# Designing a minibinder against a bacterial GIY-YIG nuclease family protein

The target, a bacterial GIY-YIG nuclease family protein: MSTQVKIGDRTFSCVKLSEANFKDIAAVYVILCVEKGGSWTVLDVGQSGEVGTRINSHDRQSCWESNCTNKNIWVCVYPMPSSQYSKDDRTQFESFLRKKYNPPCGER

The starting binder: MSELEKIQEFVERGFDIIRRFMGEEEAERIREEHNQGSLEDLYDYLKENGLLPDDPEFRREFEELIEEFRKYFQ

Here is the predicted structure of the unmutated complex.
């Protein structure tokens, strides 16, 4: 079951990390911490040509958990299919979001 | 309904108020500039950037919504 969230000026499809089962599509993804007081913050932003594989690798999960102590972590995906978008397009959008949110995790 | 879905519902209701008092173009500009993910952060953003309209009904409606939000997430 996914939740629609406006991040930047785009609508992302979000699920809890524990329930994530994304297909391998080309996408930009955003990792959120959802706080008990009713807010979310951005932990990480990335892009992948195979987002399901990327999310399942959990390479940066220790950083996400360190920056989200209640561990209520969500994965949000914005599809950018290669038939319509280049990797440069995904990288540009990723960079835009990283500048906007200044996440604590991922490459600076 | 998930916590995240409810958070987004409140934020969108806040933007509905913004749209009614300030118009669609200003509401979209605020959405593009706003970086935080809660209703309270949105209201703080408006205050900190001098974007609150002079109409006292705006503050009343927005603060009622914030009270509803707080009650839900307490």
């Amino acid at each position: 079951m996914s939740t629609q969230v406006k991040i930047g000026d785009r609508t992302f499809s979000c699920v809890k990390l524990s329930e994530a089962n994304f297909k391998d599509i080309a996408a930009v993804y955003v990792i959120l911490c959802v706080e008990k007081g009713g807010s979310w913050t951005v932990l990480d932003v990335g892009q992948s040509g195979e987002v399901g594989t990327r999310i399942n690798s959990h390479d940066r999960q220790s950083c996400w958990e360190s920056n989200c102590t209640n561990k209520n972590i969500w994965v949000c995906v914005y599809p950018m299919p290669s038939s319509q978008y280049s990797k440069d397009d995904r990288t540009q959008f990723e960079s835009f979001l990283r500048k906007k949110y200044n996440p604590p995790c991922g490459e600076r | 309904m998930s916590e995240l879905e409810k958070i987004q519902e409140f934020v969108e209701r806040g933007f509905d108020i913004i749209r009614r008092f300030m118009g669609e173009e200003e509401a979209e500009r605020i959405r593009e500039e706003h970086n935080q993910g809660s209703l309270e952060d949105l209201y703080d953003y408006l205050k900190e950037n001098g974007l609150l309209p002079d109409d006292p009904e705006f503050r009343r409606e927005f603060e009622e919504l914030i009270e509803e939000f707080r009650k839900y997430f307490q």

Nothing here is measured in a lab: every structure and every outcome is a computed prediction.

## The first helix and its neighbors

Q: Round 1 tries E3R and L4H on the starting binder, our first reference. In helix 1, E3 hydrogen-bonds to target N72, while L4 nestles among target T3, V5, C14, L32, V34, W40 and W74. What happens?

A: The pair is computed to be strongly unfavorable, and the binder cannot be placed reliably. Polar histidine probably suits that hydrophobic pocket poorly, though the charge reversal may also matter.

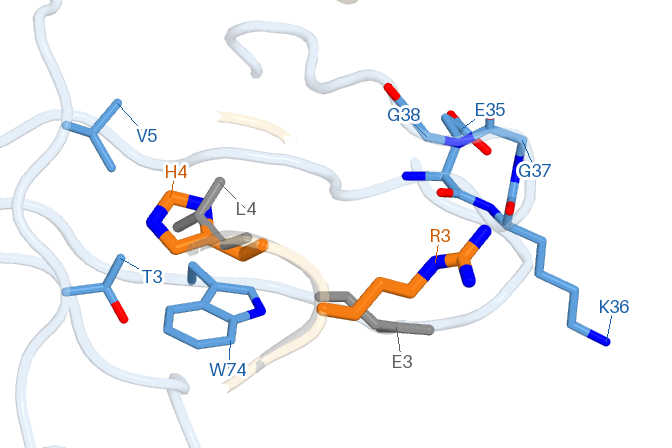
L4H and E3R, overlaid on the reference pose near target T3, V5 and W74, with old side chains gray, new ones orange and target residues blue. Only one of the repeated predictions is pictured each time, with dashes for its possible hydrogen bonds; the discussion ignores those that don't recur across predictions.

Q: Round 2 combines L4F, E5D, E12Q and R31L. L4 fills the pocket, E5 rests on target T3, and E12 and R31 lie near target K6. How does this fare?

A: It is computed to be unfavorable, with no dependable placement. Phenylalanine may fit the pocket badly enough to outweigh any relief from removing a positive charge beside target K6.

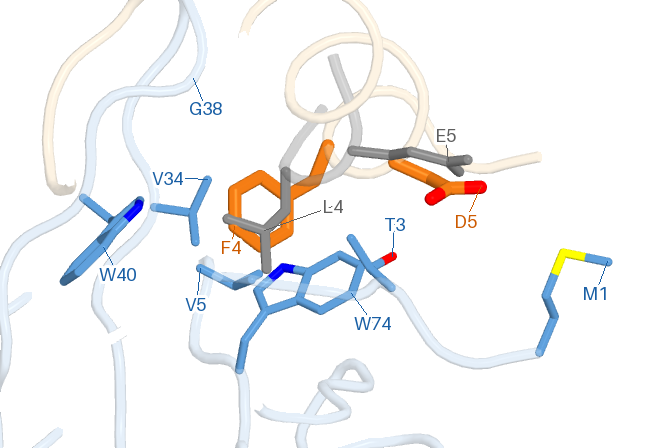
L4F and E5D beside target T3, V5, W40 and W74.

Q: Round 3 makes E32H and S38L. In helix 2, E32 sits near the like-charged target D9 and hydrogen-bonds through its backbone to target K100. Loop residue S38 touches target S39. What follows?

A: The outcome is computed to be highly unfavorable. No trustworthy complex emerges to show why, but leucine may crowd the loop.

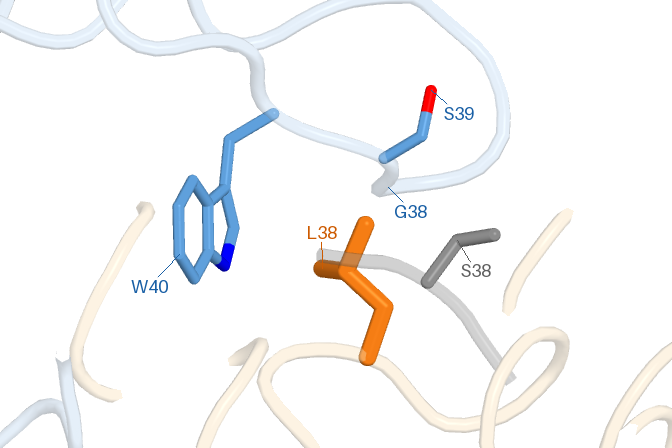
S38L beside target G38, S39 and W40.

## Around target F96 and K100

Q: Round 4 tries Q8T and E32Y. Q8 touches target V5 and hydrogen-bonds to target W40, while E32 faces target D9. What is the effect?

A: This is computed to be favorable and becomes the reference. Y32 lies against target D9 and F96 and keeps its backbone bond. T8 only grazes target Q4 and V5, and binder N35 loses a hydrogen bond to target K100. Trading charge repulsion for aromatic packing plausibly outweighs those losses, though neither substitution is tested alone.

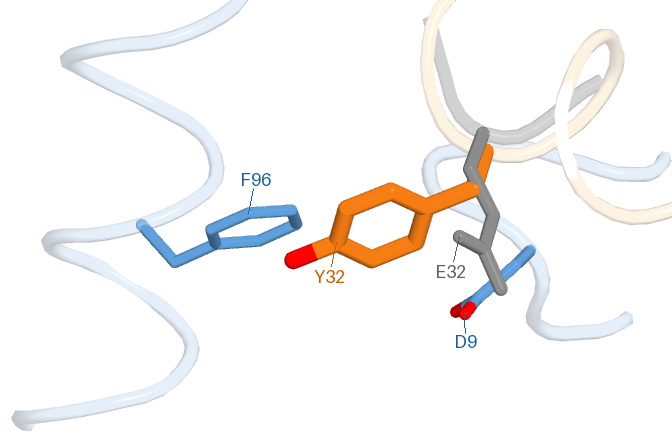
E32Y beside target D9 and F96.

Q: Round 5 makes E33Y and F73S. E33 brushes target K100, and F73, in helix 4, covers target G37 and G38. How does it compare?

A: It is computed to be very unfavorable. Y33 gains a backbone hydrogen bond to target K100, but S73 merely skims target K36, and binder E3 loses its bond to target N72. Glycines leave backbone exposed, which a ring probably covers better than serine.

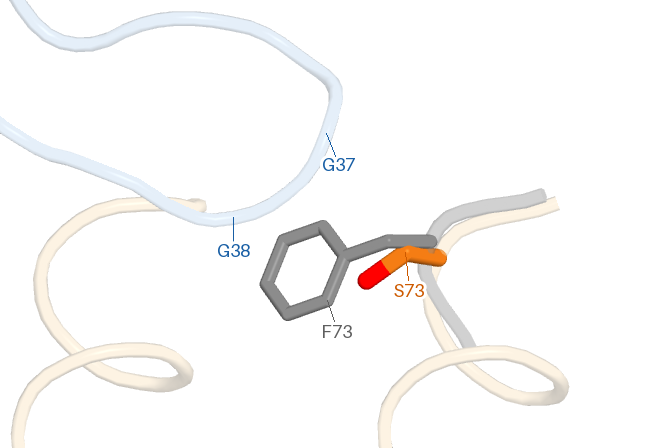
F73S beside target G37 and G38.

Q: Round 6 tries H34F and E40V. Loop residue H34 grazes target K100, while E40, in helix 3, makes no lasting target contact. What results?

A: The pair is computed to be favorable and is carried forward. F34 hydrogen-bonds through its backbone to target K100, and V40 stays off the interface. The loop may settle better, though the contacts do not fully explain the gain.

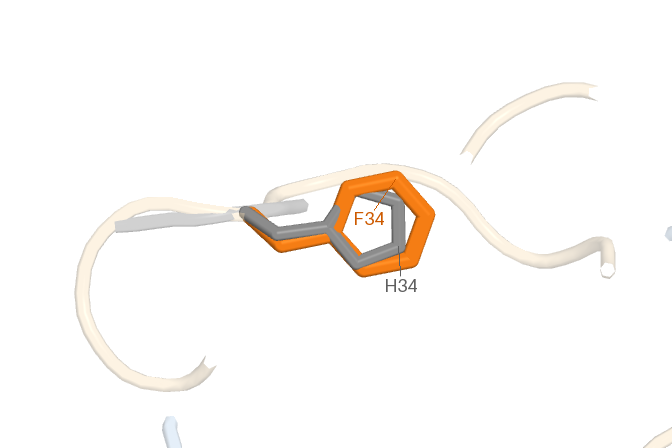
H34F, with no target residue close enough to draw.

## The pocket and its rim

Q: Round 7 combines L4F, I7Y, S38D and Y45F. Beside the pocket residue L4, I7 touches target G38 and S39. Binder S38 also meets target S39, and Y45 has no stable target contact. What happens?

A: The set is computed to be strongly unfavorable, leaving the binder's position uncertain. Two new rings may overcrowd helix 1's contact face.

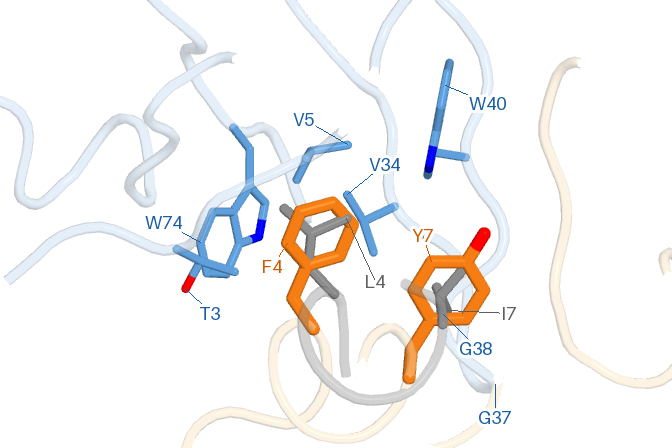
L4F and I7Y near target V34, G38, W40 and W74.

Q: Round 8 pairs L4F in the pocket with F69E in helix 4, where F69 leans on target G38. How does this go?

A: It is computed to be highly unfavorable, with no reliable complex. Every variant carrying L4F has lost, suggesting a shape mismatch, although replacing F69's ring with a charge could also hurt.

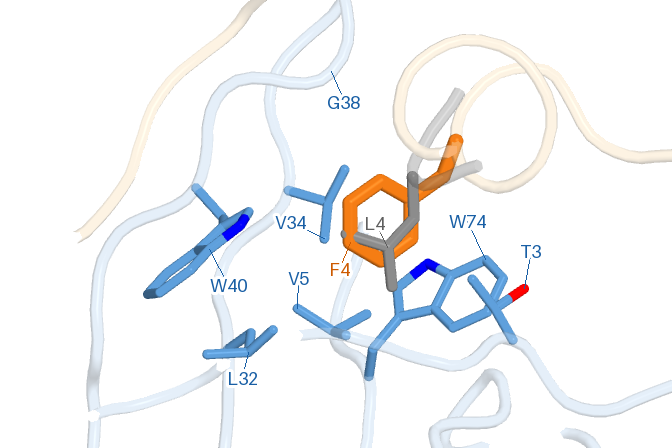
L4F among target V5, L32, V34, W40 and W74.

Q: Round 9 introduces E3P and S38P, at residues that contact target N72 and S39 respectively. What do the prolines do?

A: They are computed to be very unfavorable, and no convincing placement remains. Proline cannot reproduce glutamate's side-chain hydrogen bond, and its rigid backbone may distort the loop.

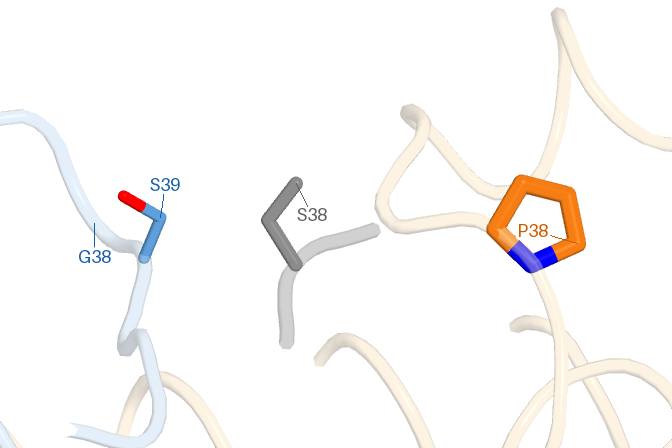
S38P, overlaid on the reference pose near target G38 and S39.

Q: Round 10 makes L4M and Y32E. L4 reaches target C14 and L32 within the pocket, and Y32 rests on target D9 and F96. What is the outcome?

A: The change is computed to be strongly unfavorable. M4 stays in the pocket but misses target C14 and L32, while E32 keeps only its backbone bond. Binder S2 trades packing on target W74 for a hydrogen bond to target T3, and binder I7 and N35 also lose contacts. Poorer packing at both sites is the likely cause.

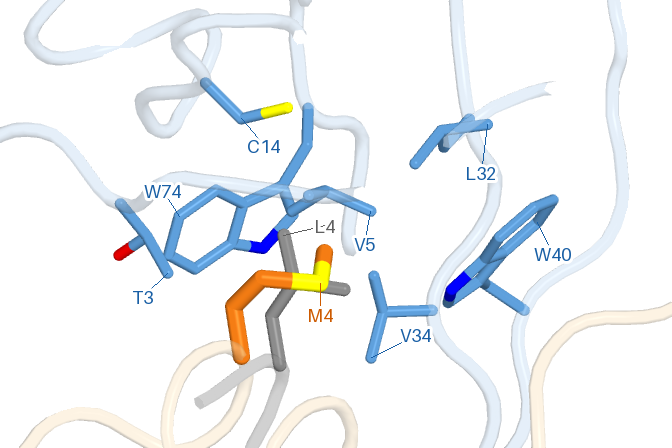
L4M among target V5, C14, L32, W40 and W74.

Q: Round 11 tries E3G and E33Y. E3 bonds to target N72, and E33 lightly touches target K100. How does it fare?

A: This is computed to be highly unfavorable, without a dependable placement. Glycine removes the bonding side chain and may fray helix 1, though E33Y could share the blame.

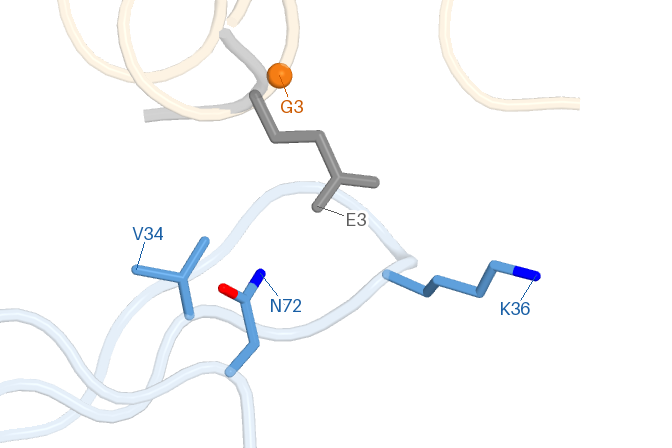
E3G, overlaid on the reference pose near target V34, K36 and N72.

## The second helix and the following loop

Q: Round 12 combines E3A, Y32F, E33Y and S38D. The old residues meet target N72, D9 and F96, K100, and S39 respectively. What follows?

A: Together they are computed to be very unfavorable, and the complex is uncertain. The cause cannot be singled out, but positions 3, 33 and 38 all feature in earlier losses.

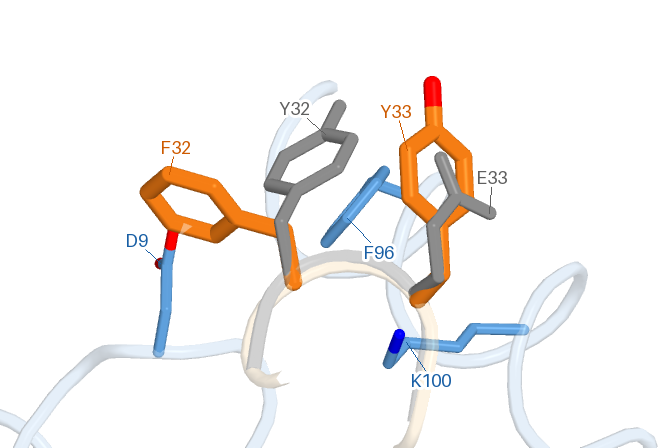
Y32F and E33Y, overlaid on the reference pose near target D9, F96 and K100.

Q: Round 13 makes F34D and N35F. F34's backbone bonds to target K100, while N35 bonds to that residue's backbone and packs against it and target Y101. What happens?

A: The result is computed to be strongly unfavorable. Both hydrogen bonds vanish, leaving glancing contacts. Binder R31 now touches target K6, and binder G37's backbone pairing with target W40 gives way to a different hydrogen bond. The loop probably shifts out of register.

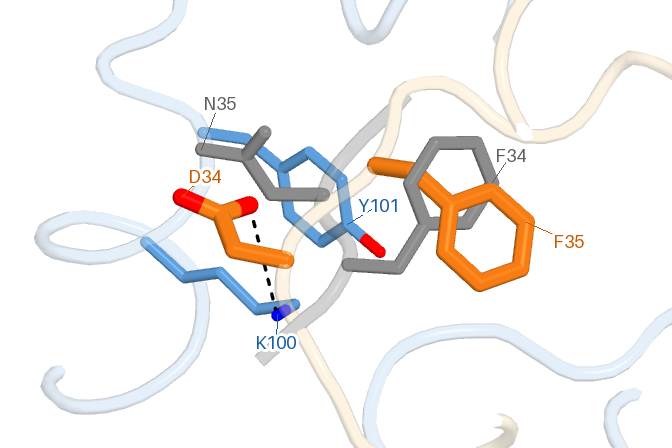
F34D and N35F beside target K100 and Y101.

Q: Round 14 tries T8H and G37F. T8 skims target Q4 and V5, and binder G37 pairs backbone to backbone with target W40. What is the effect?

A: It is computed to be highly unfavorable, with no trustworthy placement. The pairing may depend on glycine's small size and flexibility, though histidine may contribute to the loss.

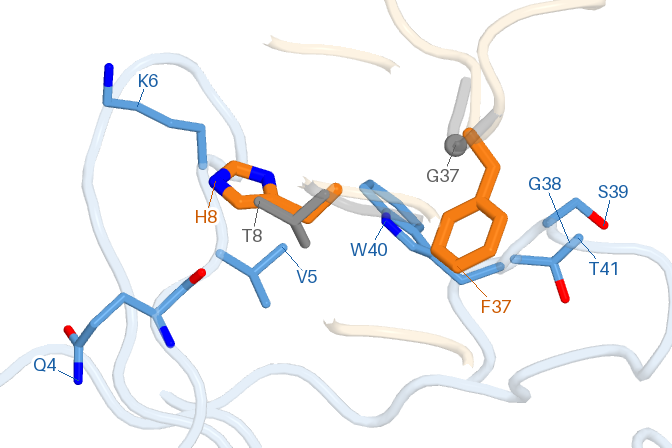
G37F and T8H, overlaid on the reference pose near target Q4, V5, S39 and W40.

Q: Round 15 makes E3T and R31N. E3 bonds to target N72, and R31 sits near the similarly charged target K6. How does this compare?

A: The pair is computed to be very unfavorable. T3 in the binder touches target V34 instead, N31 grazes target K6 and D9, and binder L4 slips from target C14. Easing repulsion apparently cannot repay the lost bond and looser pocket fit.

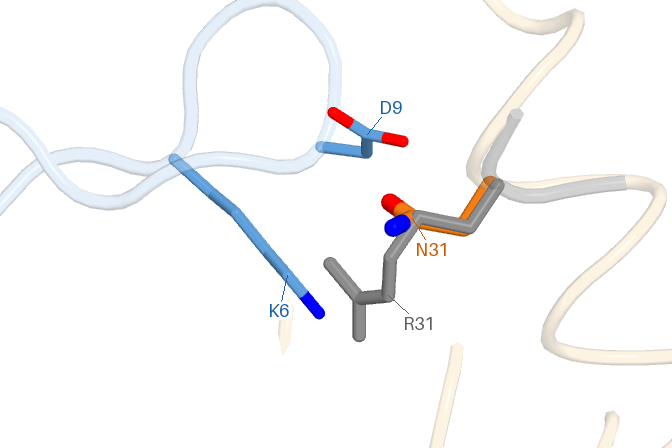
R31N beside target K6 and D9.

## Around target V5, G37 and G38

Q: Round 16 combines T8Q, D41S, Y45F and F69H. T8 brushes target Q4 and V5, D41 and Y45 lack lasting target contacts, and F69 rests on target G38. What results?

A: The set is computed to be favorable and becomes the reference. The restored Q8 packs against target V5. H69 keeps the contact with target G38 and adds a hydrogen bond to target G37's backbone. Either gain could explain the result, and S41 and F45, still off the interface, might act indirectly.

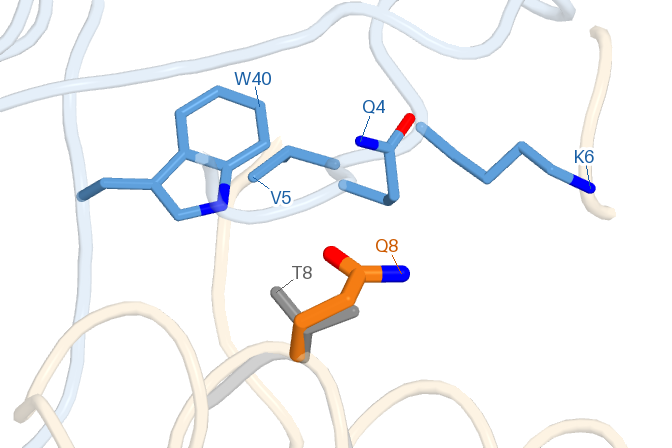
T8Q near target Q4, V5, K6 and W40.

Q: Round 17 tries E5V, E33K, H69N and F73Q. E5 touches target T3, E33 grazes target K100, and H69 and F73 cover target G37 and G38. How does it go?

A: It is computed to be strongly unfavorable. Binder positions 5 and 33 keep their contacts and N35 gains one with target Y101, but N69 disengages and Q73 retains only target G37. Losing both rings over the glycines is the likeliest reason.

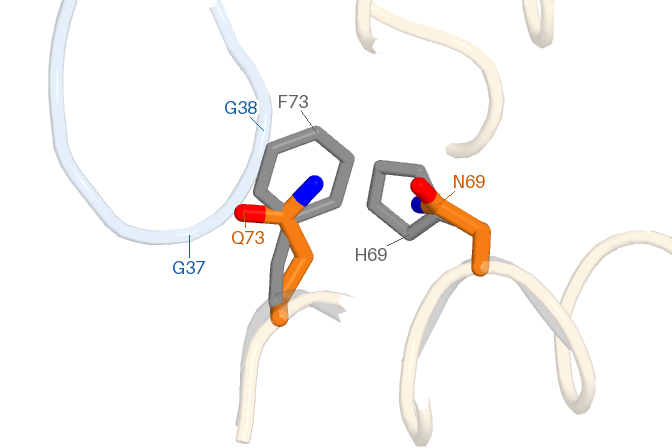
H69N and F73Q beside target G37 and G38.

Q: Round 18 makes Q8W and Q36I. Q8 lies against target V5, and loop residue Q36 skims target W40 and Y101. What happens?

A: This is computed to be highly unfavorable, with no reliable complex. Tryptophan may be too bulky here, or branched isoleucine may strain the loop.

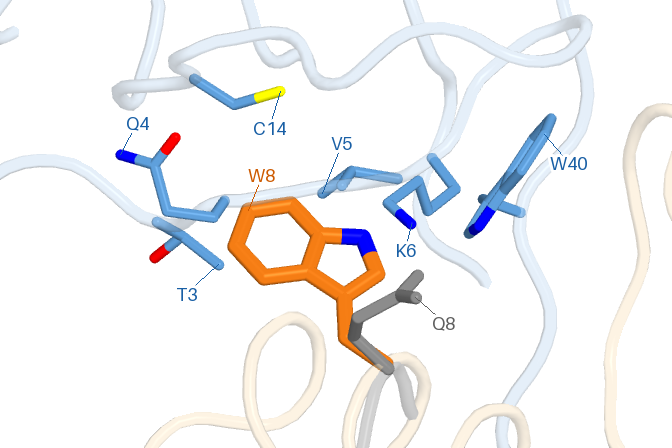
Q8W, overlaid on the reference pose near target Q4, V5, K6 and W40.

## What this target wants

The best design comes from round 16 and carries E32Y, H34F, E40V, D41S, Y45F and F69H. It is computed to be far more favorable than the start, with a confidently predicted interface.

Its sequence: MSELEKIQEFVERGFDIIRRFMGEEEAERIRYEFNQGSLVSLYDFLKENGLLPDDPEFRREFEELIEEHRKYFQ

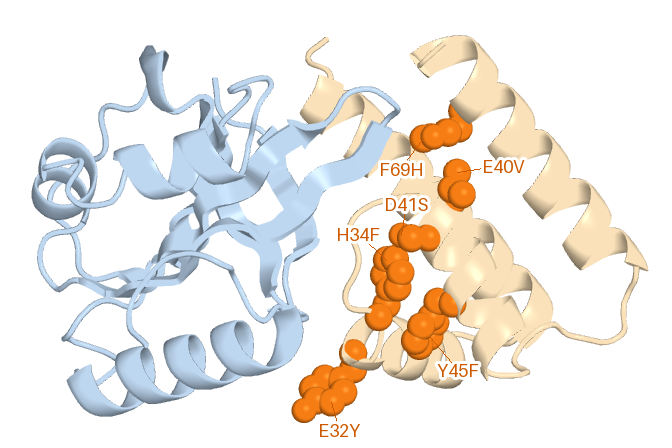
The whole final complex, with the target pale blue, the binder pale orange and side chains that differ from the start as orange spheres.

Because substitutions always come in groups, each positional preference is an inference. The predictions favor leucine at binder position 4 for the hydrophobic pocket, supported by E3 bonding to target N72 and by I7 and Q8 packing nearby. They favor tyrosine at position 32 against target F96, and a loop with F34 and N35 at target K100, G37 pairing with target W40, and a small S38. Over the target's glycines, they favor rings: a hydrogen-bonding histidine at 69 and phenylalanine at 73.

They argue against replacing binder L4, even with phenylalanine or methionine, giving up E3, placing an acid beside target D9, crowding or stiffening binder positions 35 to 38, and removing the rings at 69 and 73.